# Variants of a minibinder against a Selenomonas protein-glutamate methylesterase

Target, protein-glutamate methylesterase from Selenomonas: MQTVITGLPENFPCPVVVVQHMPAGFTNALAGRLHSVSRVQVREARDGDLLEPGCVYIAPGSHHLRVLHEAGARRIALSDEPPVGNHRPAVNVMYDSVAHLGKDVVAVILTGMGSDGREGMRKIKENGGYCIAQDEATCVVYGMPKSVIDAGLADEICPLPQIAQAIEAAVRR

Starting 68-residue minibinder: DDELLKRPVKKELPLIEDEDDFRQLLRALRAKGIEVDTETLEDGYKVRFIAPRDDVMPALNQKILVVR

Backbone model:
């Protein structure tokens, strides 16, 4: 994740939402550290946050995160509903919330265990979104990326050091 | 706040159901010199270890969404 976020250029034209497991009270410190070494703004997501260009929102641990699209605005909604597929946050919950946005979405799956996110990414791709998966060679655990690659959902398969550039290219098309 | 992220804490991961994921995780943790306590259960594997809080190996659910 740090490799990708620090690789985003100054004045990146889009908001970015990140899901990563971390205890409550430490996500804010992680966001602060990433902000200090990045060319973009990085903060811990808060319920009701308006998504703004050039800002990265990191989901706090122990909450589901959705992106809502209402009245021409996009906002973060956090909730404490039970785990989905034994995960909270669950990737499929986040991806399902944006699948209707179609070609406005670039979804990225990085190293990780399990297959959470595959069905959400399928919906995003079916609606015209662009899907990037980390390659096997750079993964620590080739679980999540394998599940989407094997399902034929990845539009692009990239080594970790190239993913930021792939995101930038994808948002410009 | 960086010092809080570096202090060792006990971590227990959610149950790992997939054997290949489990083996890849163990290999990665052991390659970093992390001592790992495991338990094989009927429906998966439990993994516990001690590491700095900011050591998120393996980046368990790193997912990025860009909205244009």
């Amino acid at each position: 994740m740090q490799t990708v976020i620090t690789g985003l250029p100054e004045n990146f034209p889009c908001p970015v939402v990140v899901v990563q497991h971390m205890p409550a009270g430490f996500t804010n410190a992680l966001a602060g550290r990433l902000h200090s070494v990045s060319r973009v703004q990085v903060r811990e997501a808060r319920d009701g946050d308006l998504l703004e260009p050039g800002c990265v929102y990191i989901a706090p641990g122990s909450h589901h995160l959705r992106v809502l699209h209402e009245a021409g605005a996009r906002r973060i909604a956090l909730s404490d509903e039970p785990p989905v597929g034994n995960h909270r946050p669950a990737v499929n919950v986040m991806y399902d919330s944006v699948a209707h946005l179609g070609k406005d979405v670039v979804a990225v799956i990085l190293t990780g265990m399990g297959s959470d996110g595959r069905e959400g990414m399928r919906k995003i791709k079916e609606n015209g979104g662009y899907c990037i998966a980390q390659d096997e060679a750079t993964c620590v655990v080739y679980g999540m990326p394998k599940s989407v690659i094997d399902a034929g959902l990845a539009d692009e398969i990239c080594p970790l050091p190239q993913i930021a550039q792939a995101i930038e290219a994808a948002v410009r098309r | 706040d960086d010092e809080l992220l570096k202090r060792p804490v006990k971590k227990e991961l959610p149950l790992i159901e997939d054997e290949d994921d489990f083996r890849q995780l163990l290999r990665a943790l052991r390659a970093k010199g992390i001592e790992v306590d495991t338990e094989t259960l009927e429906d998966g594997y439990k993994v516990r270890f001690i590491a700095p809080r900011d050591d998120v190996m393996p980046a368990l659910n790193q997912k990025i969404l860009v909205v244009r």

All structures and binding effects described here are computed rather than measured.

## Q24F

Binder Gln24, in helix 2, rests against target Val141 and hydrogen-bonds to the Tyr142 backbone. Under the Q24F variant, interaction with the target is predicted to be disfavoured relative to the starting design. No reliable bound arrangement emerges, so the cause is uncertain, although a phenylalanine side chain cannot supply that hydrogen bond.

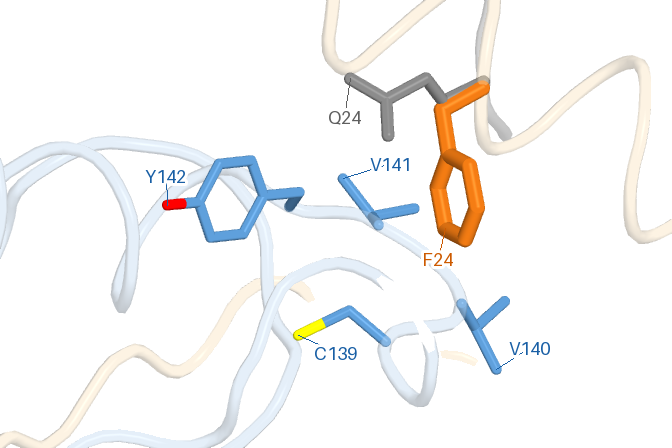
Q24F laid onto the earlier pose, with the old side chain gray, the new one orange and target Val140, Val141 and Tyr142 blue. The close-ups each come from a single predicted structure, whose polar contacts are dashed; a bond that most other predictions lack is treated as absent in the text.

## L65I

Binder Leu65, in strand 4, pairs with the backbone of target Val17 and contacts Met94 and Val98. L65I is predicted to leave the binder about as potent as the starting design, which is retained. Isoleucine keeps these contacts and adds packing against target Val17, Tyr95 and Val105, suggesting that either aliphatic shape fits.

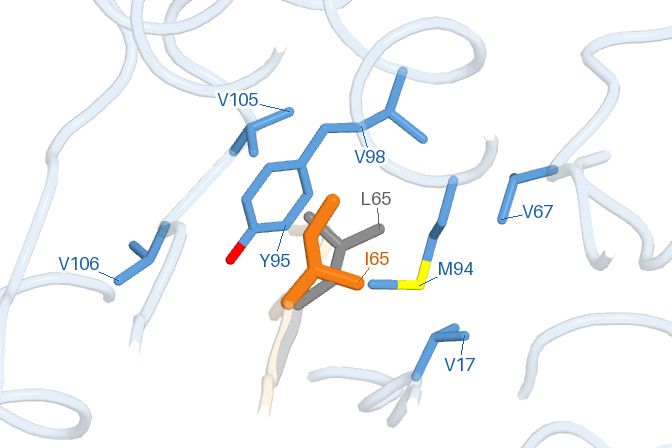
L65I among target Val17, Met94, Tyr95, Val98 and Val105.

## A28Q

Binder Ala28, in helix 2, only grazes target Val140. With A28Q in place, the binder is predicted to underperform the starting design. The candidate cannot be placed on the target with confidence, so crowding by the longer polar side chain is only a possibility.

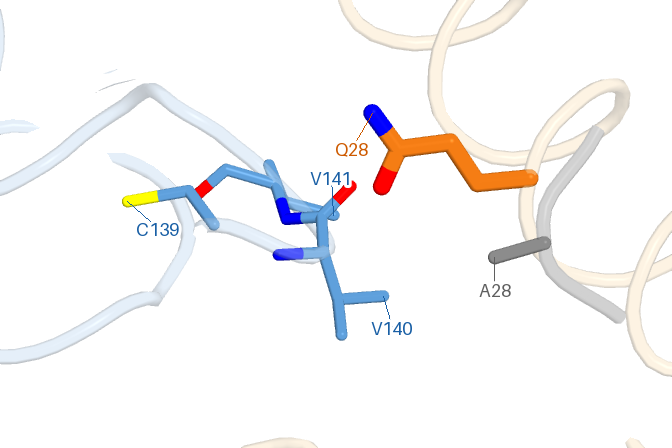
A28Q laid onto the earlier pose, near target Cys139, Val140 and Val141.

## L5A

Binder Leu5, in helix 1, lies against target Phe26. Under L5A, predicted binding is essentially unaffected, and the starting design stays. Alanine makes no lasting target contact, which implies that the leucine contributes little in this background.

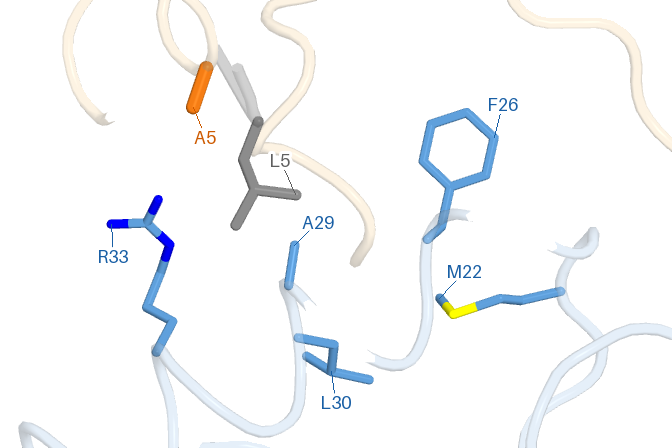
L5A near target Phe26, Ala29 and Arg33.

## R53V

Binder Arg53, in helix 3, also touches target Phe26. R53V is predicted to render the binder far more potent than the starting design, and the change is carried forward.

Valine contacts both Pro23 and Phe26 of the target. Elsewhere, binder Asp2 gains a salt bridge to target Arg33, binder Leu5 settles against that same arginine, and binder Val9 reaches target Phe26. An uncharged side chain probably suits this nonpolar patch better and may let neighbouring parts of the binder seat more closely.

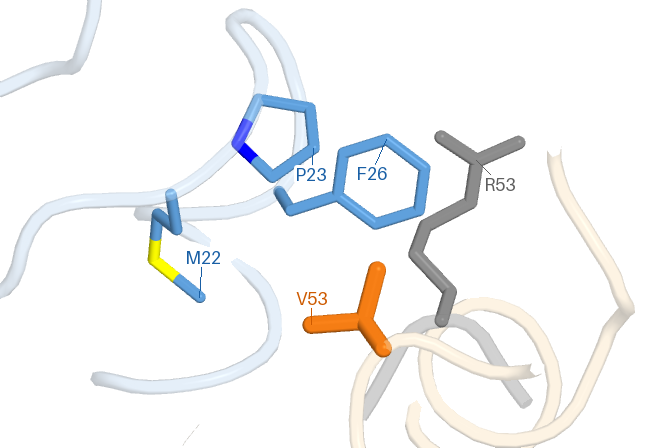
R53V beside target Met22, Pro23 and Phe26.

## A59Q

Binder Ala59, in helix 3, brushes target Met113, Val140 and Val141. With A59Q in place, the binder is expected to underperform the best design so far. Glutamine presses against target Val140, but binder Val53, Met57 and Leu60 lose their packing against target Pro23, Gln20 and His21, respectively. The added bulk may displace this stretch of the binder.

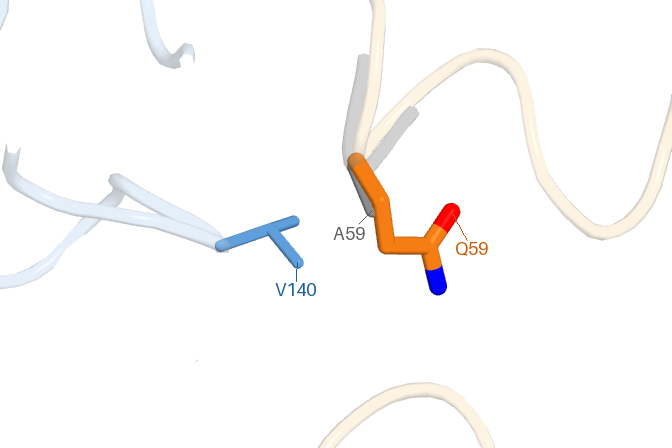
A59Q beside target Val140.

## I64Q

Binder Ile64, in strand 4, contacts target Val4, Val108 and Leu110, while its backbone hydrogen-bonds to Tyr95 and Val108. Under I64Q, the modelled interaction is disfavoured relative to the best design so far.

Gln64 hydrogen-bonds to target Tyr95, but now pairs with Val19 and touches Val91, Ile109 and Met144, previously the partners of binder Lys63. Binder Leu65 meanwhile reaches target Val4. The strand appears to slip by one residue, perhaps because a polar amide is poorly accommodated in the original hydrophobic site.

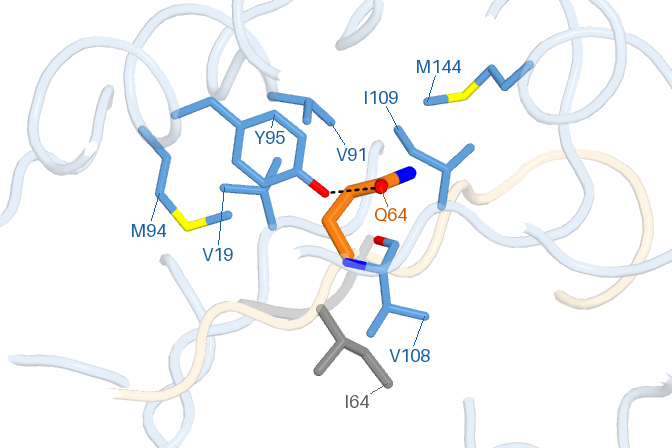
I64Q with target Val19, Val91, Tyr95, Ile109 and Met144.

## I64V

This candidate shortens the same binder isoleucine, which sits against target Val4, Val108 and Leu110. I64V is predicted to leave the binder about as potent as the best design so far and is not adopted. Valine retains packing and backbone pairing only with target Val108, suggesting that a smaller nonpolar residue suffices to hold the strand in register.

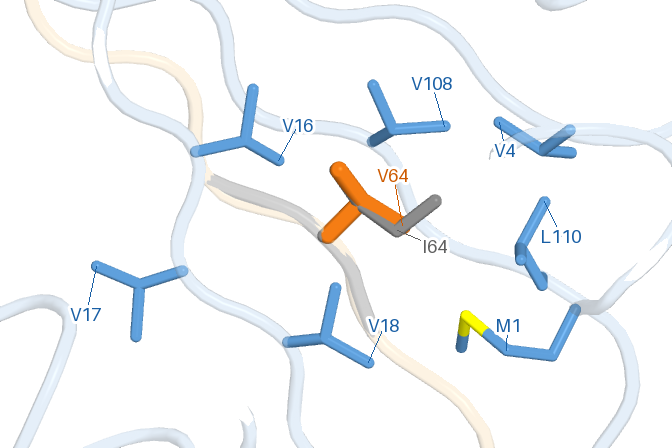
I64V near target Val4, Val108 and Leu110.

## V53Y

Binder Val53 lies against target Pro23 and Phe26. With V53Y in place, the binder is predicted to roughly match the best design so far, so valine stays. Tyrosine additionally reaches target Met22, while binder Met57 loses a hydrogen bond to target Gln20 and binder Leu60 leaves target His21. The patch seems to accept uncharged residues of quite different sizes.

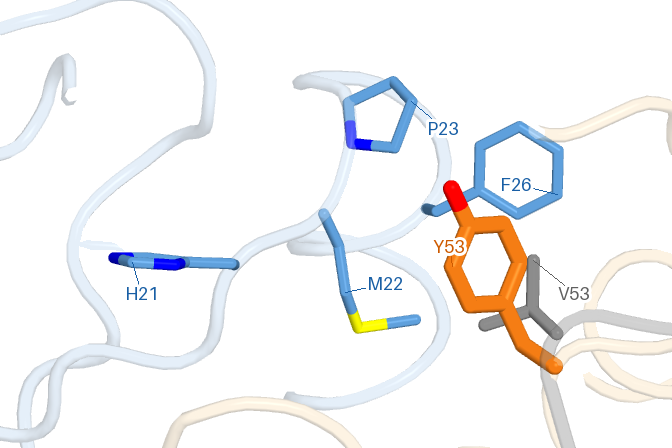
V53Y beside target Met22, Pro23 and Phe26.

## V9Y

Binder Val9, in strand 1, touches target Phe26. Under V9Y, computed binding is about level with the best design so far, and the change is set aside. Tyrosine spans target Pro23 and Phe26, but binder Val53 loses hold of that proline, so one contact may simply replace another.

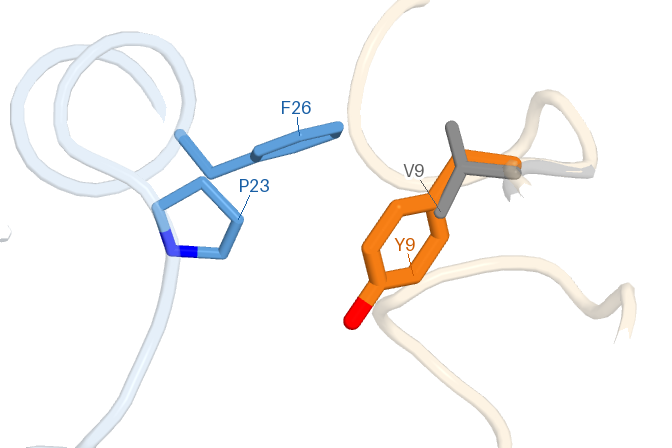
V9Y beside target Pro23 and Phe26.

## K11F

Binder Lys11, also in strand 1, rests on target Pro23. K11F is predicted to make the binder more potent than the best design so far and is carried forward alongside R53V. Phenylalanine keeps the proline contact, and binder Ile64 gains one with target Met1. Aromatic rings stack well against proline, which plausibly explains the advantage over a flexible, charged lysine.

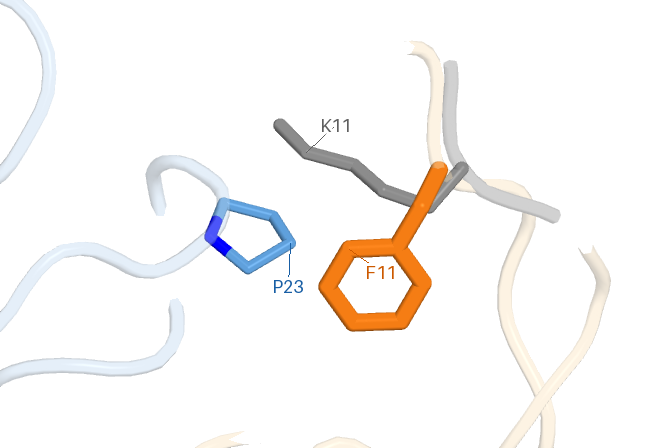
K11F beside target Pro23.

## V66M

Binder Val66, in strand 4, contacts target Phe12, Cys14 and Val16 and pairs with the Val106 backbone. With V66M in place, the binder is expected to fall behind the best design so far. Methionine keeps the pairing and trades target Cys14 for packing against Val106, Ile167 and Val171, while binder Met57 loses contact with target Gln20 and Met22. Accommodating the longer side chain may disturb the fit elsewhere.

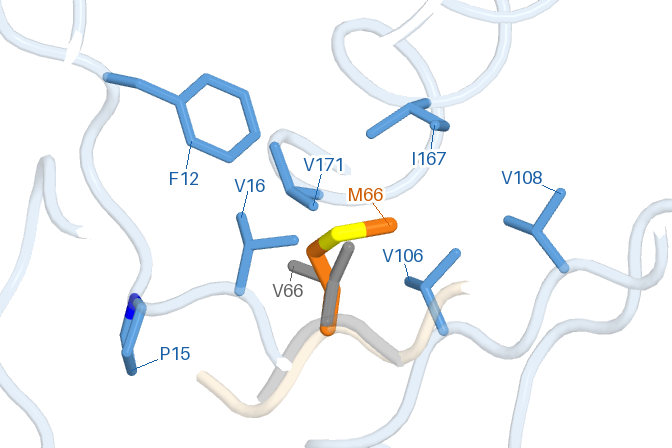
V66M among target Phe12, Val16, Val106, Ile167 and Val171.

## R68K

The binder's terminal Arg68 touches target Cys14, Asp104 and Val171. Its backbone bonds to target Arg74 and Asp104, and it also hydrogen-bonds to the backbones of Lys103, Ala170 and Arg173. Under R68K, predicted binding is essentially unchanged from the best design so far, and arginine stays. Lysine loses the target Cys14 contact but preserves the hydrogen bonds, which probably matter more.

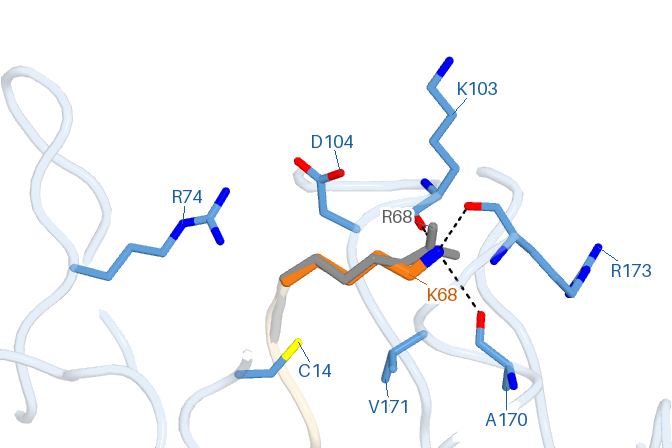
R68K with target Lys103, Asp104, Ala170 and Arg173.

## R68M

Here methionine replaces binder Arg68, the hydrogen-bond partner of target Lys103, Ala170 and Arg173. R68M is predicted to render the binder less potent than the best design so far. Methionine keeps the packing and its own backbone bonds and adds target Val106, but loses the bonds to those partners. Together with R68K, this suggests a preference for a positively charged hydrogen-bond donor.

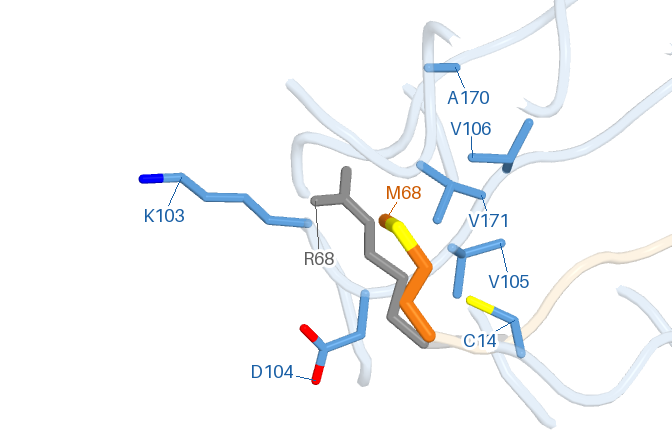
R68M with target Cys14, Asp104, Val106 and Val171.

## K63A

Binder Lys63, in strand 4, pairs with the backbone of target Val19 and lies among Val91, Ile109 and Met144. With K63A in place, the binder is predicted to outperform the best design so far by a wide margin, and the change is kept.

Alanine retains the pairing, with side-chain packing only against target Val91. The likely benefit is the removal of a charge from hydrophobic surroundings, where lysine would shed water without an evident acidic partner.

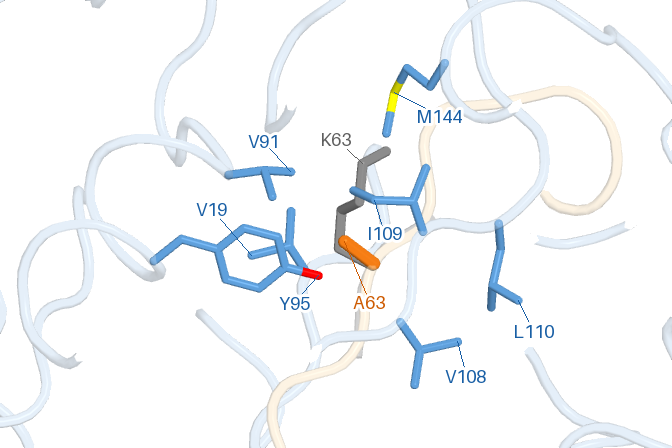
K63A near target Val19, Val91, Ile109 and Met144.

## R53V, K11F and K63A together

The best design overall carries these three changes, has a confidently modelled interface and is predicted to bind far better than the starting design.

Final sequence: DDELLKRPVKFELPLIEDEDDFRQLLRALRAKGIEVDTETLEDGYKVRFIAPVDDVMPALNQAILVVR

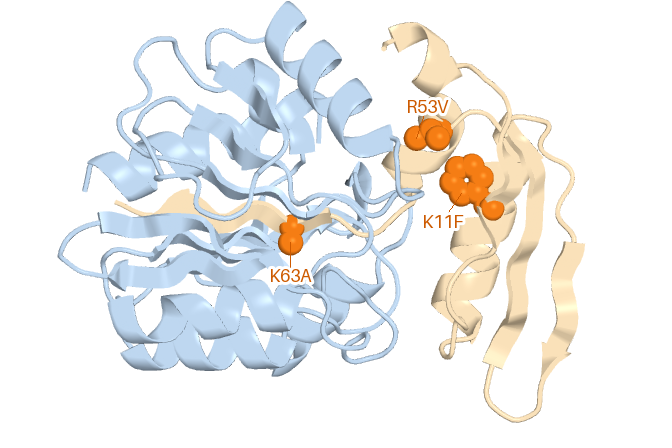
The final complex, with the target pale blue, the binder pale orange and side chains that differ from the start as orange spheres.

The predictions favour a binder whose residues 62 to 67 form a strand paired with the target backbone on both sides. Along it, they favour alanine over lysine at 63, isoleucine or valine at 64, leucine or isoleucine at 65, and valine over methionine at 66, followed by arginine or lysine at 68. Facing target Pro23 and Phe26, they favour valine or tyrosine at binder position 53 and phenylalanine at 11, while positions 5 and 9 tolerate the changes tried.

On the side facing target Val140 to Tyr142, they favour keeping binder Gln24 over phenylalanine, and small alanines over glutamine at 28 and 59. The binder features predicted to be worth avoiding are positive charge against the nonpolar patches, a polar residue at 64, loss of the hydrogen-bond donor at 68, and extra bulk that gains local contacts at the expense of others.